Engineer: The target is a CENP-V/GFA domain-containing protein from Gammaproteobacteria: MENKTTGGCLCGQFRFETSSELIAPHFCHCGDCRKLYGAVGAGFVVLEDQTSMTGDLSIYETNGDSGNRKQHLFCGVCGTPVGERVDAYPGTLVFTPGTLDNPEAFVPEAHFWVSKKAPWTRLDDSLSQLDTQPEG

The starting antibody Fv, numbered sequentially along each chain, is: VH: EVQLVQSGAEVKKPGASVKVSCKASGYIFISHQIHWVRQAPGQGLEWIGGIQIFFAYTFYRRKFQGRVTMTADTSTSTVYMELSSLRSEDTAVYYCARRLNYGPPALAYWGQGTLVTVSS VL: DVQVTQSPSSLSASVGDRVTITCRSSQSLVDYYGKNRLSWYLHKPGKAPQLLIYEASNRASGVPDRFSGSGSGTDFTLTISSLQPEDFATYYCQQYLYQQYTFGQGTKVEIK

Predicted starting complex, target first:
Amino acid sequence: MENKTTGGCLCGQFRFETSSELIAPHFCHCGDCRKLYGAVGAGFVVLEDQTSMTGDLSIYETNGDSGNRKQHLFCGVCGTPVGERVDAYPGTLVFTPGTLDNPEAFVPEAHFWVSKKAPWTRLDDSLSQLDTQPEG
Amino acid sequence: EVQLVQSGAEVKKPGASVKVSCKASGYIFISHQIHWVRQAPGQGLEWIGGIQIFFAYTFYRRKFQGRVTMTADTSTSTVYMELSSLRSEDTAVYYCARRLNYGPPALAYWGQGTLVTVSS
Amino acid sequence: DVQVTQSPSSLSASVGDRVTITCRSSQSLVDYYGKNRLSWYLHKPGKAPQLLIYEASNRASGVPDRFSGSGSGTDFTLTISSLQPEDFATYYCQQYLYQQYTFGQGTKVEIK
Repeated sequence: MENKTTGGCLCGQFRFETSSELIAPHFCHCGDCRKLYGAVGAGFVVLEDQTSMTGDLSIYETNGDSGNRKQHLFCGVCGTPVGERVDAYPGTLVFTPGTLDNPEAFVPEAHFWVSKKAPWTRLDDSLSQLDTQPEG
Repeated sequence: EVQLVQSGAEVKKPGASVKVSCKASGYIFISHQIHWVRQAPGQGLEWIGGIQIFFAYTFYRRKFQGRVTMTADTSTSTVYMELSSLRSEDTAVYYCARRLNYGPPALAYWGQGTLVTVSS
Repeated sequence: DVQVTQSPSSLSASVGDRVTITCRSSQSLVDYYGKNRLSWYLHKPGKAPQLLIYEASNRASGVPDRFSGSGSGTDFTLTISSLQPEDFATYYCQQYLYQQYTFGQGTKVEIK
């Protein structure tokens, strides 16, 4: 049995397994993430070729504040926001930590877009704070 | 096996800059932060900063903010640390190190060190 | 910044002695998951530092079992149960929960 990170949507029809490292786990305070995820965005990056998925995801496309096209992935049945594909980072997927079966696997490293942070969100931690999102 | 190989010793005058390289091998380069630690003669270990390579963001010890720049070249799997406005107090052995695993950085894999000497 | 302070600054001991080094943090080093983000390093002249202990008590790969770490919150201890000649070195604790990942000032262990 291999050590793999697993997760999925609320209803269970979308599932993933990955042997990838959870790269650059972060929070995002931009306005798009606030609307898409209800309060604050969060994500981690996995290598797509080390990740298997079952079920279906719906896609909503935007351009990020950095100008890169993003595909926001969500479950069309239960609405769970699952993650993103970003044109700037080919060969990778971003998953939301809310999809993790084990939430302790998410150990965030930074806050992006703190310049856009809602006033009711508190940054009471020692993580790096970036005014925008770094280019990948 | 994870290896970090650093550039050779440097002798610099006060006010100059130095750029130390750290070439990584044995793992997926973009997956892990690289950190820099120094030891001046007769002193303890001092964390300088680090770089998250995938998103190319850096985080520096406050006393080095404004004098240190860390960059990475993914095509050569190499991290660079540049320290400017050098003073005699910057004479030290400089180490690059990779964290043990993702998350908070326990530093498990170390380069061999690079002596930087600042003298007039 | 979170400060970590080691005690003693130096000590002399004989081969076979039990050696205890302490590290005190100005803030708790327990993260949200209950893990203590304190590490211990061994450093010999002319060599790179070596990670001994992470998460306060976990021995790094290849580290002899005479090295152990204990403690939680703000108070941590590195113990060498039976000092060997190769254990002559300077030992450092480091907190790695809060950025500015600060090191202790070091403890030099000399063999009599």

Analyst: Every structure and outcome here is a computed prediction, not a laboratory measurement.

Engineer: What would you expect from light Tyr33→Trp?

Analyst: This CDR-L1 tyrosine hydrogen-bonds to the backbone of target Pro103 and Phe106 and rests against target Pro103 and Glu104. Expect weaker binding, so tyrosine stays. Tryptophan only grazes target Phe106, probably because its bulkier ring, lacking a hydroxyl, cannot reproduce those bonds.

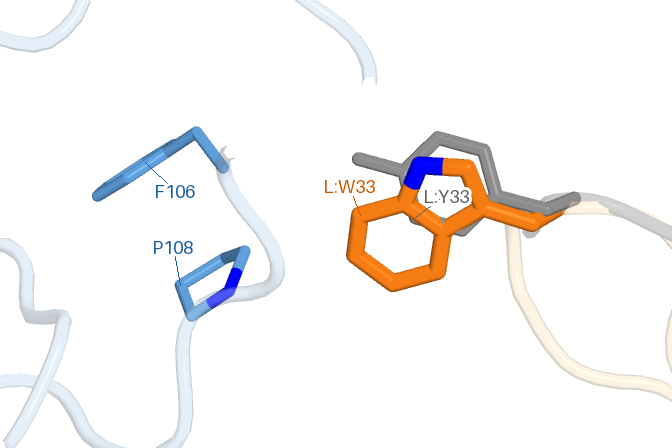
Light Tyr33→Trp near target Phe106 and Pro108, with the old binder overlaid on the new pose, the old side chain gray, the new one orange and target residues blue. The close-ups each come from a single predicted structure, whose polar contacts are dashed; the text counts only contacts that most of the models share.

Engineer: Does heavy Phe55→Gln gain or lose predicted affinity?

Analyst: This CDR-H2 ring sits among target Ala24, His26, Val45, Tyr89 and Phe112. The candidate loses a great deal of predicted affinity and is set aside. It cannot be placed reliably on the target, so its contacts are unknown, but a polar amide probably suits this largely hydrophobic patch poorly.

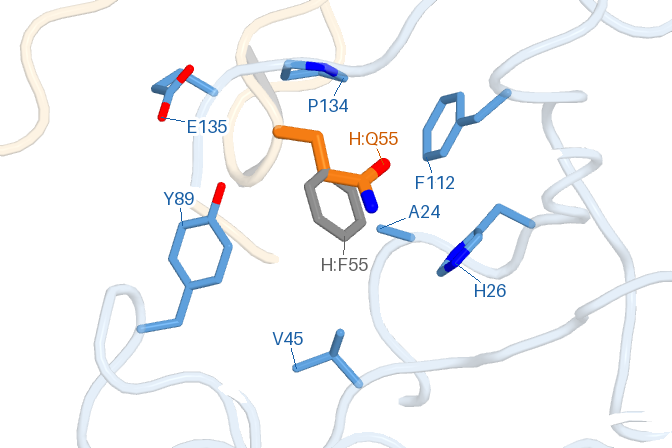
Heavy Phe55→Gln with target Ala24, His26, Val45, Tyr89 and Phe112.

Engineer: How would you classify heavy Gly103→Arg: predicted stronger, weaker or unchanged?

Analyst: The glycine, in CDR-H3, just brushes target Val107 and Glu109. The candidate is a stronger binder in the prediction and becomes the parent sequence. Arginine finds no steady partner, but heavy His32 now leans on target Glu21 and heavy Gln52 hydrogen-bonds to target Glu109, while light Gln99 loses its bond to target Ser128. The benefit may be indirect, through loop shape or positive charge near an acidic surface.

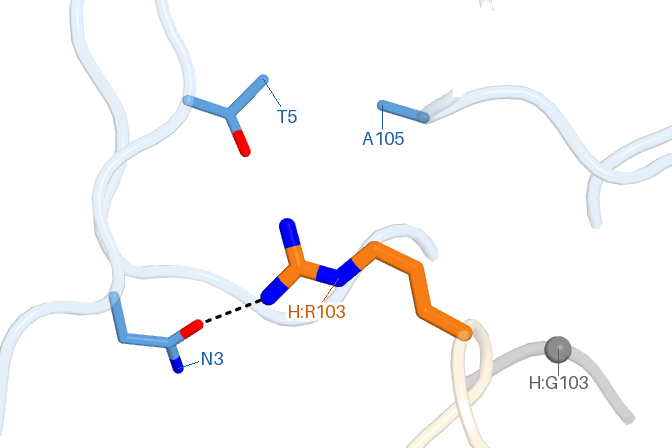
Heavy Gly103→Arg with target Asn3, Thr5 and Ala105, the old binder overlaid on the new pose.

Engineer: Say we introduce light Gln99→Lys. Gain, loss or no real change in modelled binding?

Analyst: In the parent sequence, this CDR-L3 glutamine lies against target Glu109 and hydrogen-bonds to its backbone. No real change is predicted, so glutamine stays. Lysine contacts target Ser126 instead, and heavy Phe55 picks up target Pro134, perhaps offsetting the lost bond.

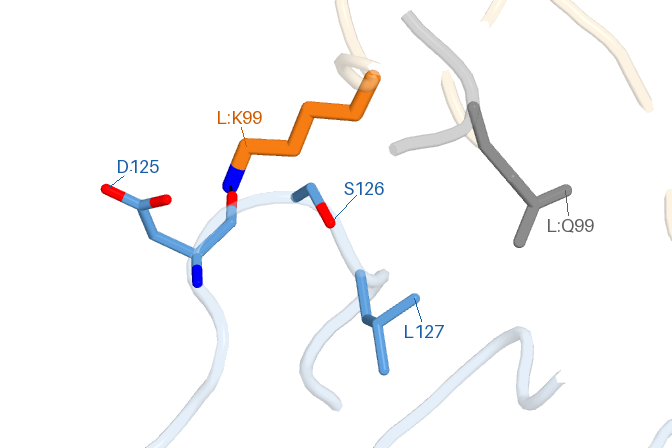
Light Gln99→Lys with target Asp125, Ser126 and Leu127, the old binder overlaid on the new pose.

Engineer: Briefly, heavy Ile53→Pro with heavy Phe54→Leu?

Analyst: Both are in CDR-H2, where the isoleucine has no stable target contact and the phenylalanine touches target Ile23, Val45, Tyr89 and Thr92. There is essentially no effect on predicted binding, and neither is kept. Proline also stays clear of the target, while leucine holds all the ring's partners except target Thr92, suggesting that a smaller hydrophobic side chain can serve.

Elsewhere, heavy Tyr57 meets target Ala24, the heavy Thr58 backbone bonds to target Ser128, and heavy Tyr102 bonds to the target Val107 backbone. Heavy Gln52 loses its bond to target Glu109.

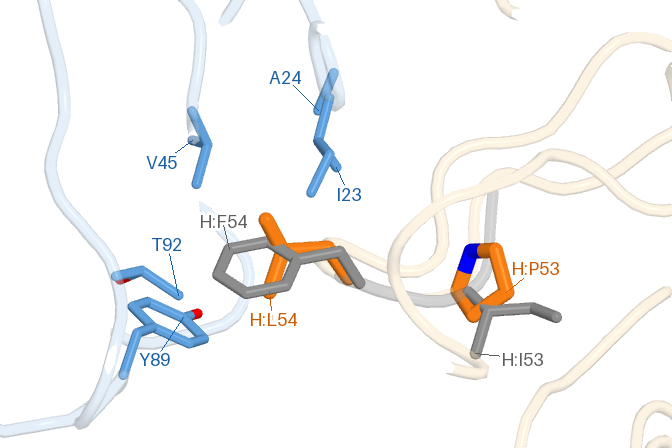
Heavy Ile53→Pro and Phe54→Leu with target Ile23, Ala24, Val45, Tyr89 and Thr92.

Engineer: Does heavy Arg99→Ser with light Tyr33→Lys disrupt the modelled association?

Analyst: The CDR-H3 arginine forms a salt bridge with target Glu109, and the tyrosine touches target Glu104 and bonds to the target Phe106 backbone. Yes, predicted association is severely disrupted, and the parent sequence stands. No dependable pose emerges. Removing both a charge pair and an aromatic contact is a plausible cause, but their shares cannot be separated.

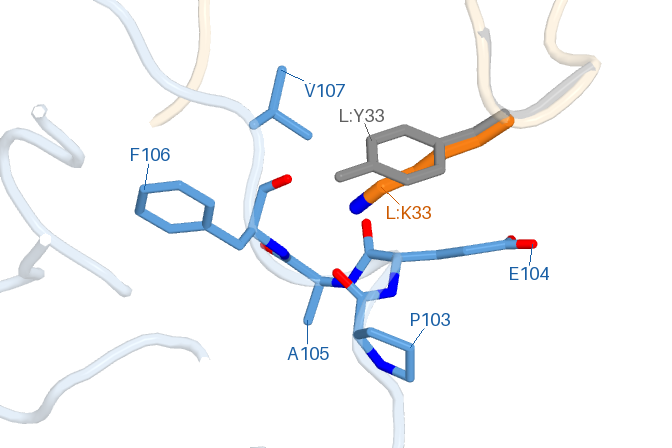
Light Tyr33→Lys overlaid on the parent's pose, with target Pro103 through Val107.

Engineer: What would you expect from heavy Asn101→Phe plus light Tyr32→Phe?

Analyst: The asparagine in CDR-H3 grazes target Glu21, and the tyrosine in CDR-L1 has no steady partner on the target. Expect weaker binding, likely, so neither carries forward. Neither phenylalanine settles against the target, although light Gln99 regains its bond to target Ser128. The contacts do not explain this result.

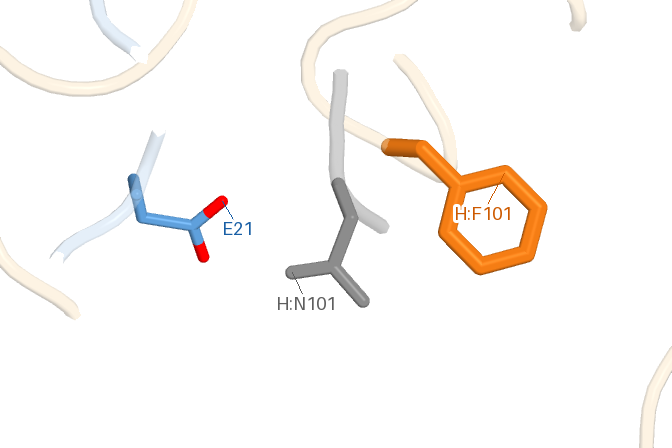
Heavy Asn101→Phe with target Glu21.

Engineer: Does heavy Gln52→Asn gain or lose computed affinity against the parent sequence?

Analyst: This CDR-H2 glutamine rests on target Ala24 and hydrogen-bonds to target Glu109. The candidate loses computed affinity, so glutamine remains. Asparagine keeps the bond but gives up the alanine contact, and a new salt bridge from heavy Arg103 to target Glu104 does not make up the difference. Glutamine's extra methylene probably lets it reach both partners.

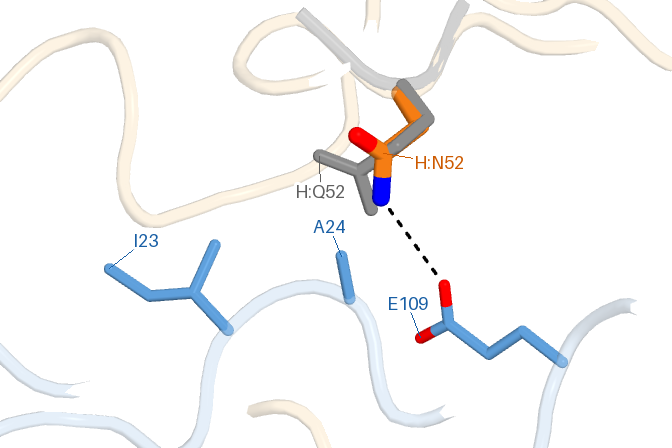
Heavy Gln52→Asn with target Ile23, Ala24 and Glu109.

Engineer: Where does heavy Phe55→Tyr with heavy Phe59→Leu fall: predicted stronger, weaker or unchanged?

Analyst: Heavy Phe55 occupies the patch around target Val45, Tyr89 and Phe112, while heavy Phe59, also in CDR-H2, skims target Ser128. Predicted binding is about unchanged, and the parent sequence stays. Tyrosine preserves the ring's contacts and adds target Pro134. Leucine still skims target Ser128, to which light Gln99 now bonds. The patch seems to accept either aromatic ring.

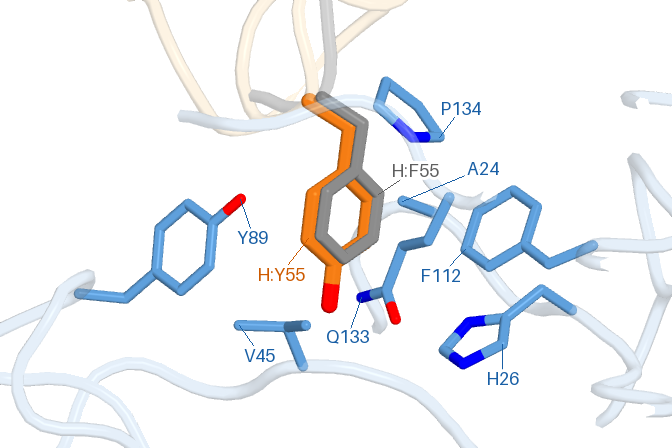
Heavy Phe55→Tyr with target Ala24, His26, Val45, Tyr89, Phe112 and Pro134.

Engineer: Say we make heavy Phe54→Ser. Gain, loss or no real change?

Analyst: That ring covers target Ile23, Val45, Tyr89 and Thr92. A loss of binding is predicted, so phenylalanine is retained. Serine only brushes target Ile23 and Ala24, and heavy Gln52 loses its bond to target Glu109. Heavy Phe55 reaches target Gln133, heavy Tyr102 meets target Val107, and heavy Arg103 bonds to the target Glu104 backbone, but these do not compensate. Since the leucine candidate holds level, hydrophobic bulk is probably what matters here.

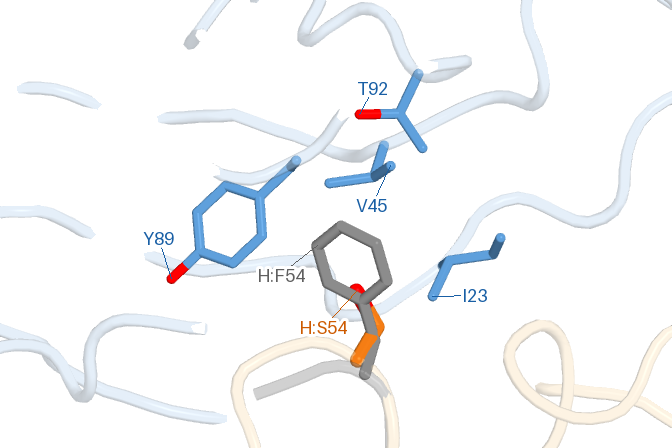
Heavy Phe54→Ser with target Ile23, Val45, Tyr89 and Thr92.

Engineer: Briefly, light Tyr33→Phe and binding?

Analyst: The tyrosine lies against target Glu104 and bonds to the target Phe106 backbone. The substitution impairs predicted binding and is dropped. Phenylalanine contacts target Glu104 and Val107 but makes no hydrogen bond. Only the hydroxyl is removed, which points to its backbone bond as important and agrees with the tryptophan result.

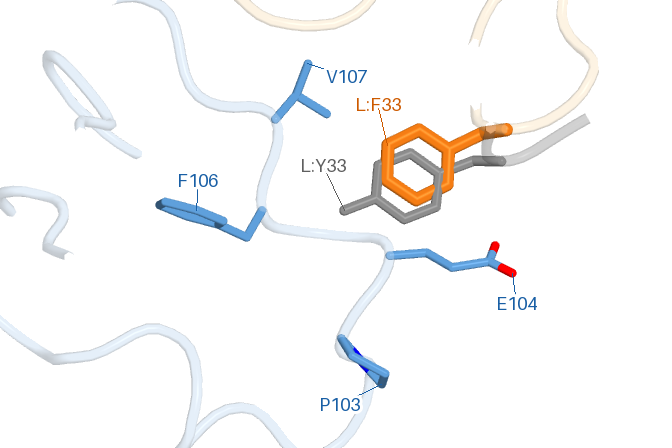
Light Tyr33→Phe with target Pro103, Glu104, Phe106 and Val107.

Engineer: Does heavy Pro104→His disrupt the modelled association?

Analyst: In the parent sequence, this CDR-H3 proline has no lasting target contact. No, association is predicted to be promoted, and this candidate becomes the parent sequence. Histidine has no lasting contact either, but heavy His32 gains a hydrogen bond to target Glu21. Releasing proline's backbone constraint may let the loops settle differently, though the contacts do not establish that.

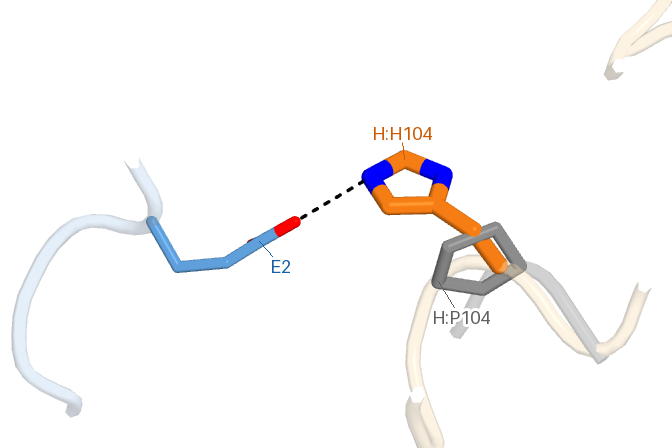
Heavy Pro104→His with target Glu2.

Engineer: What would you expect from heavy Ser31→Tyr together with heavy Phe55→Ile?

Analyst: The CDR-H1 serine touches target Glu21 and Ile23, and the phenylalanine contacts target Ala24, His26, Val45, Tyr89 and Phe112. Expect much weaker binding, so both are set aside. Tyrosine adds target Ser20 and Leu47 to serine's partners. Isoleucine touches target Ala24, Phe112 and Pro134 but loses target His26, Val45 and Tyr89. A short, branched side chain probably cannot span the patch as a ring does, although the other substitution may share the blame.

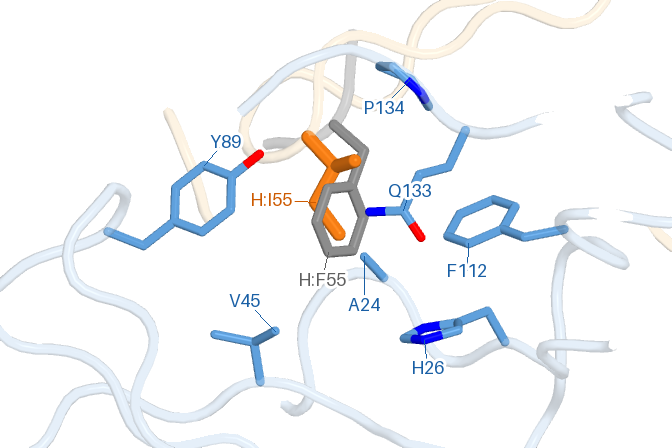
Heavy Phe55→Ile with target Ala24, His26, Val45, Tyr89, Phe112 and Pro134.

Engineer: Does light Asp31→Gly with light Gly34→Asp gain or lose predicted affinity?

Analyst: Neither CDR-L1 residue touches the target steadily. The candidate gains predicted affinity and becomes the parent sequence. The new residues also lack steady contacts, but light Tyr32 now rests on target Pro108 and light Tyr33 on target Phe106. Moving the flexible glycine and the charge may reshape the loop around those tyrosines, though neither substitution can be credited alone.

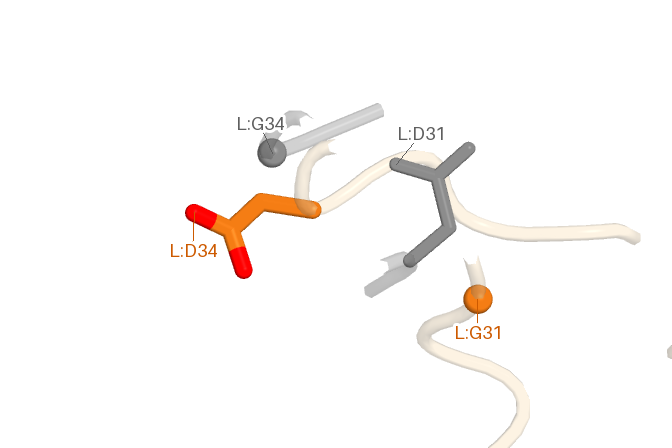
Light Asp31→Gly and Gly34→Asp, with no target residue close enough to draw.

Engineer: Which candidate is best overall?

Analyst: The one carrying heavy Gly103→Arg, heavy Pro104→His, light Asp31→Gly and light Gly34→Asp. Its predicted binding is far better than the starting design's, and its interface is modelled with confidence.

Its sequence is: VH: EVQLVQSGAEVKKPGASVKVSCKASGYIFISHQIHWVRQAPGQGLEWIGGIQIFFAYTFYRRKFQGRVTMTADTSTSTVYMELSSLRSEDTAVYYCARRLNYRHPALAYWGQGTLVTVSS VL: DVQVTQSPSSLSASVGDRVTITCRSSQSLVGYYDKNRLSWYLHKPGKAPQLLIYEASNRASGVPDRFSGSGSGTDFTLTISSLQPEDFATYYCQQYLYQQYTFGQGTKVEIK

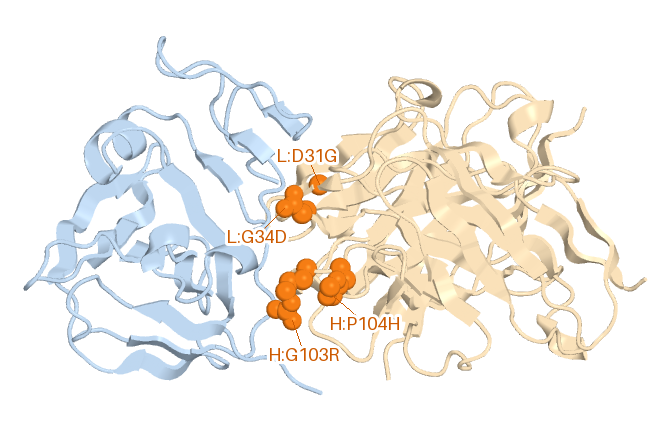
The whole final complex, with the target pale blue, the binder pale orange and side chains that differ from the start as orange spheres.

Engineer: What does this target want from a binder?

Analyst: The predictions favor a hydrophobic center in CDR-H2. That means an aromatic ring at heavy 55 against target His26, Val45, Tyr89 and Phe112, and a sizeable nonpolar side chain at heavy 54. Heavy Tyr57 extends this surface, though no candidate varies it.

Alongside, target Glu109 takes a salt bridge from heavy Arg99 and hydrogen bonds from heavy Gln33 and Gln52, the latter long enough to reach target Ala24 too. At light 33, the predictions favor tyrosine, whose hydroxyl can bond to the target backbone. They also favor heavy Arg103 and His104 and the pair of light Gly31 and Asp34, which probably act indirectly.

They disfavor serine at heavy 54, losing the ring at heavy 55, shortening heavy 52 and replacing light Tyr33, especially together with heavy Arg99.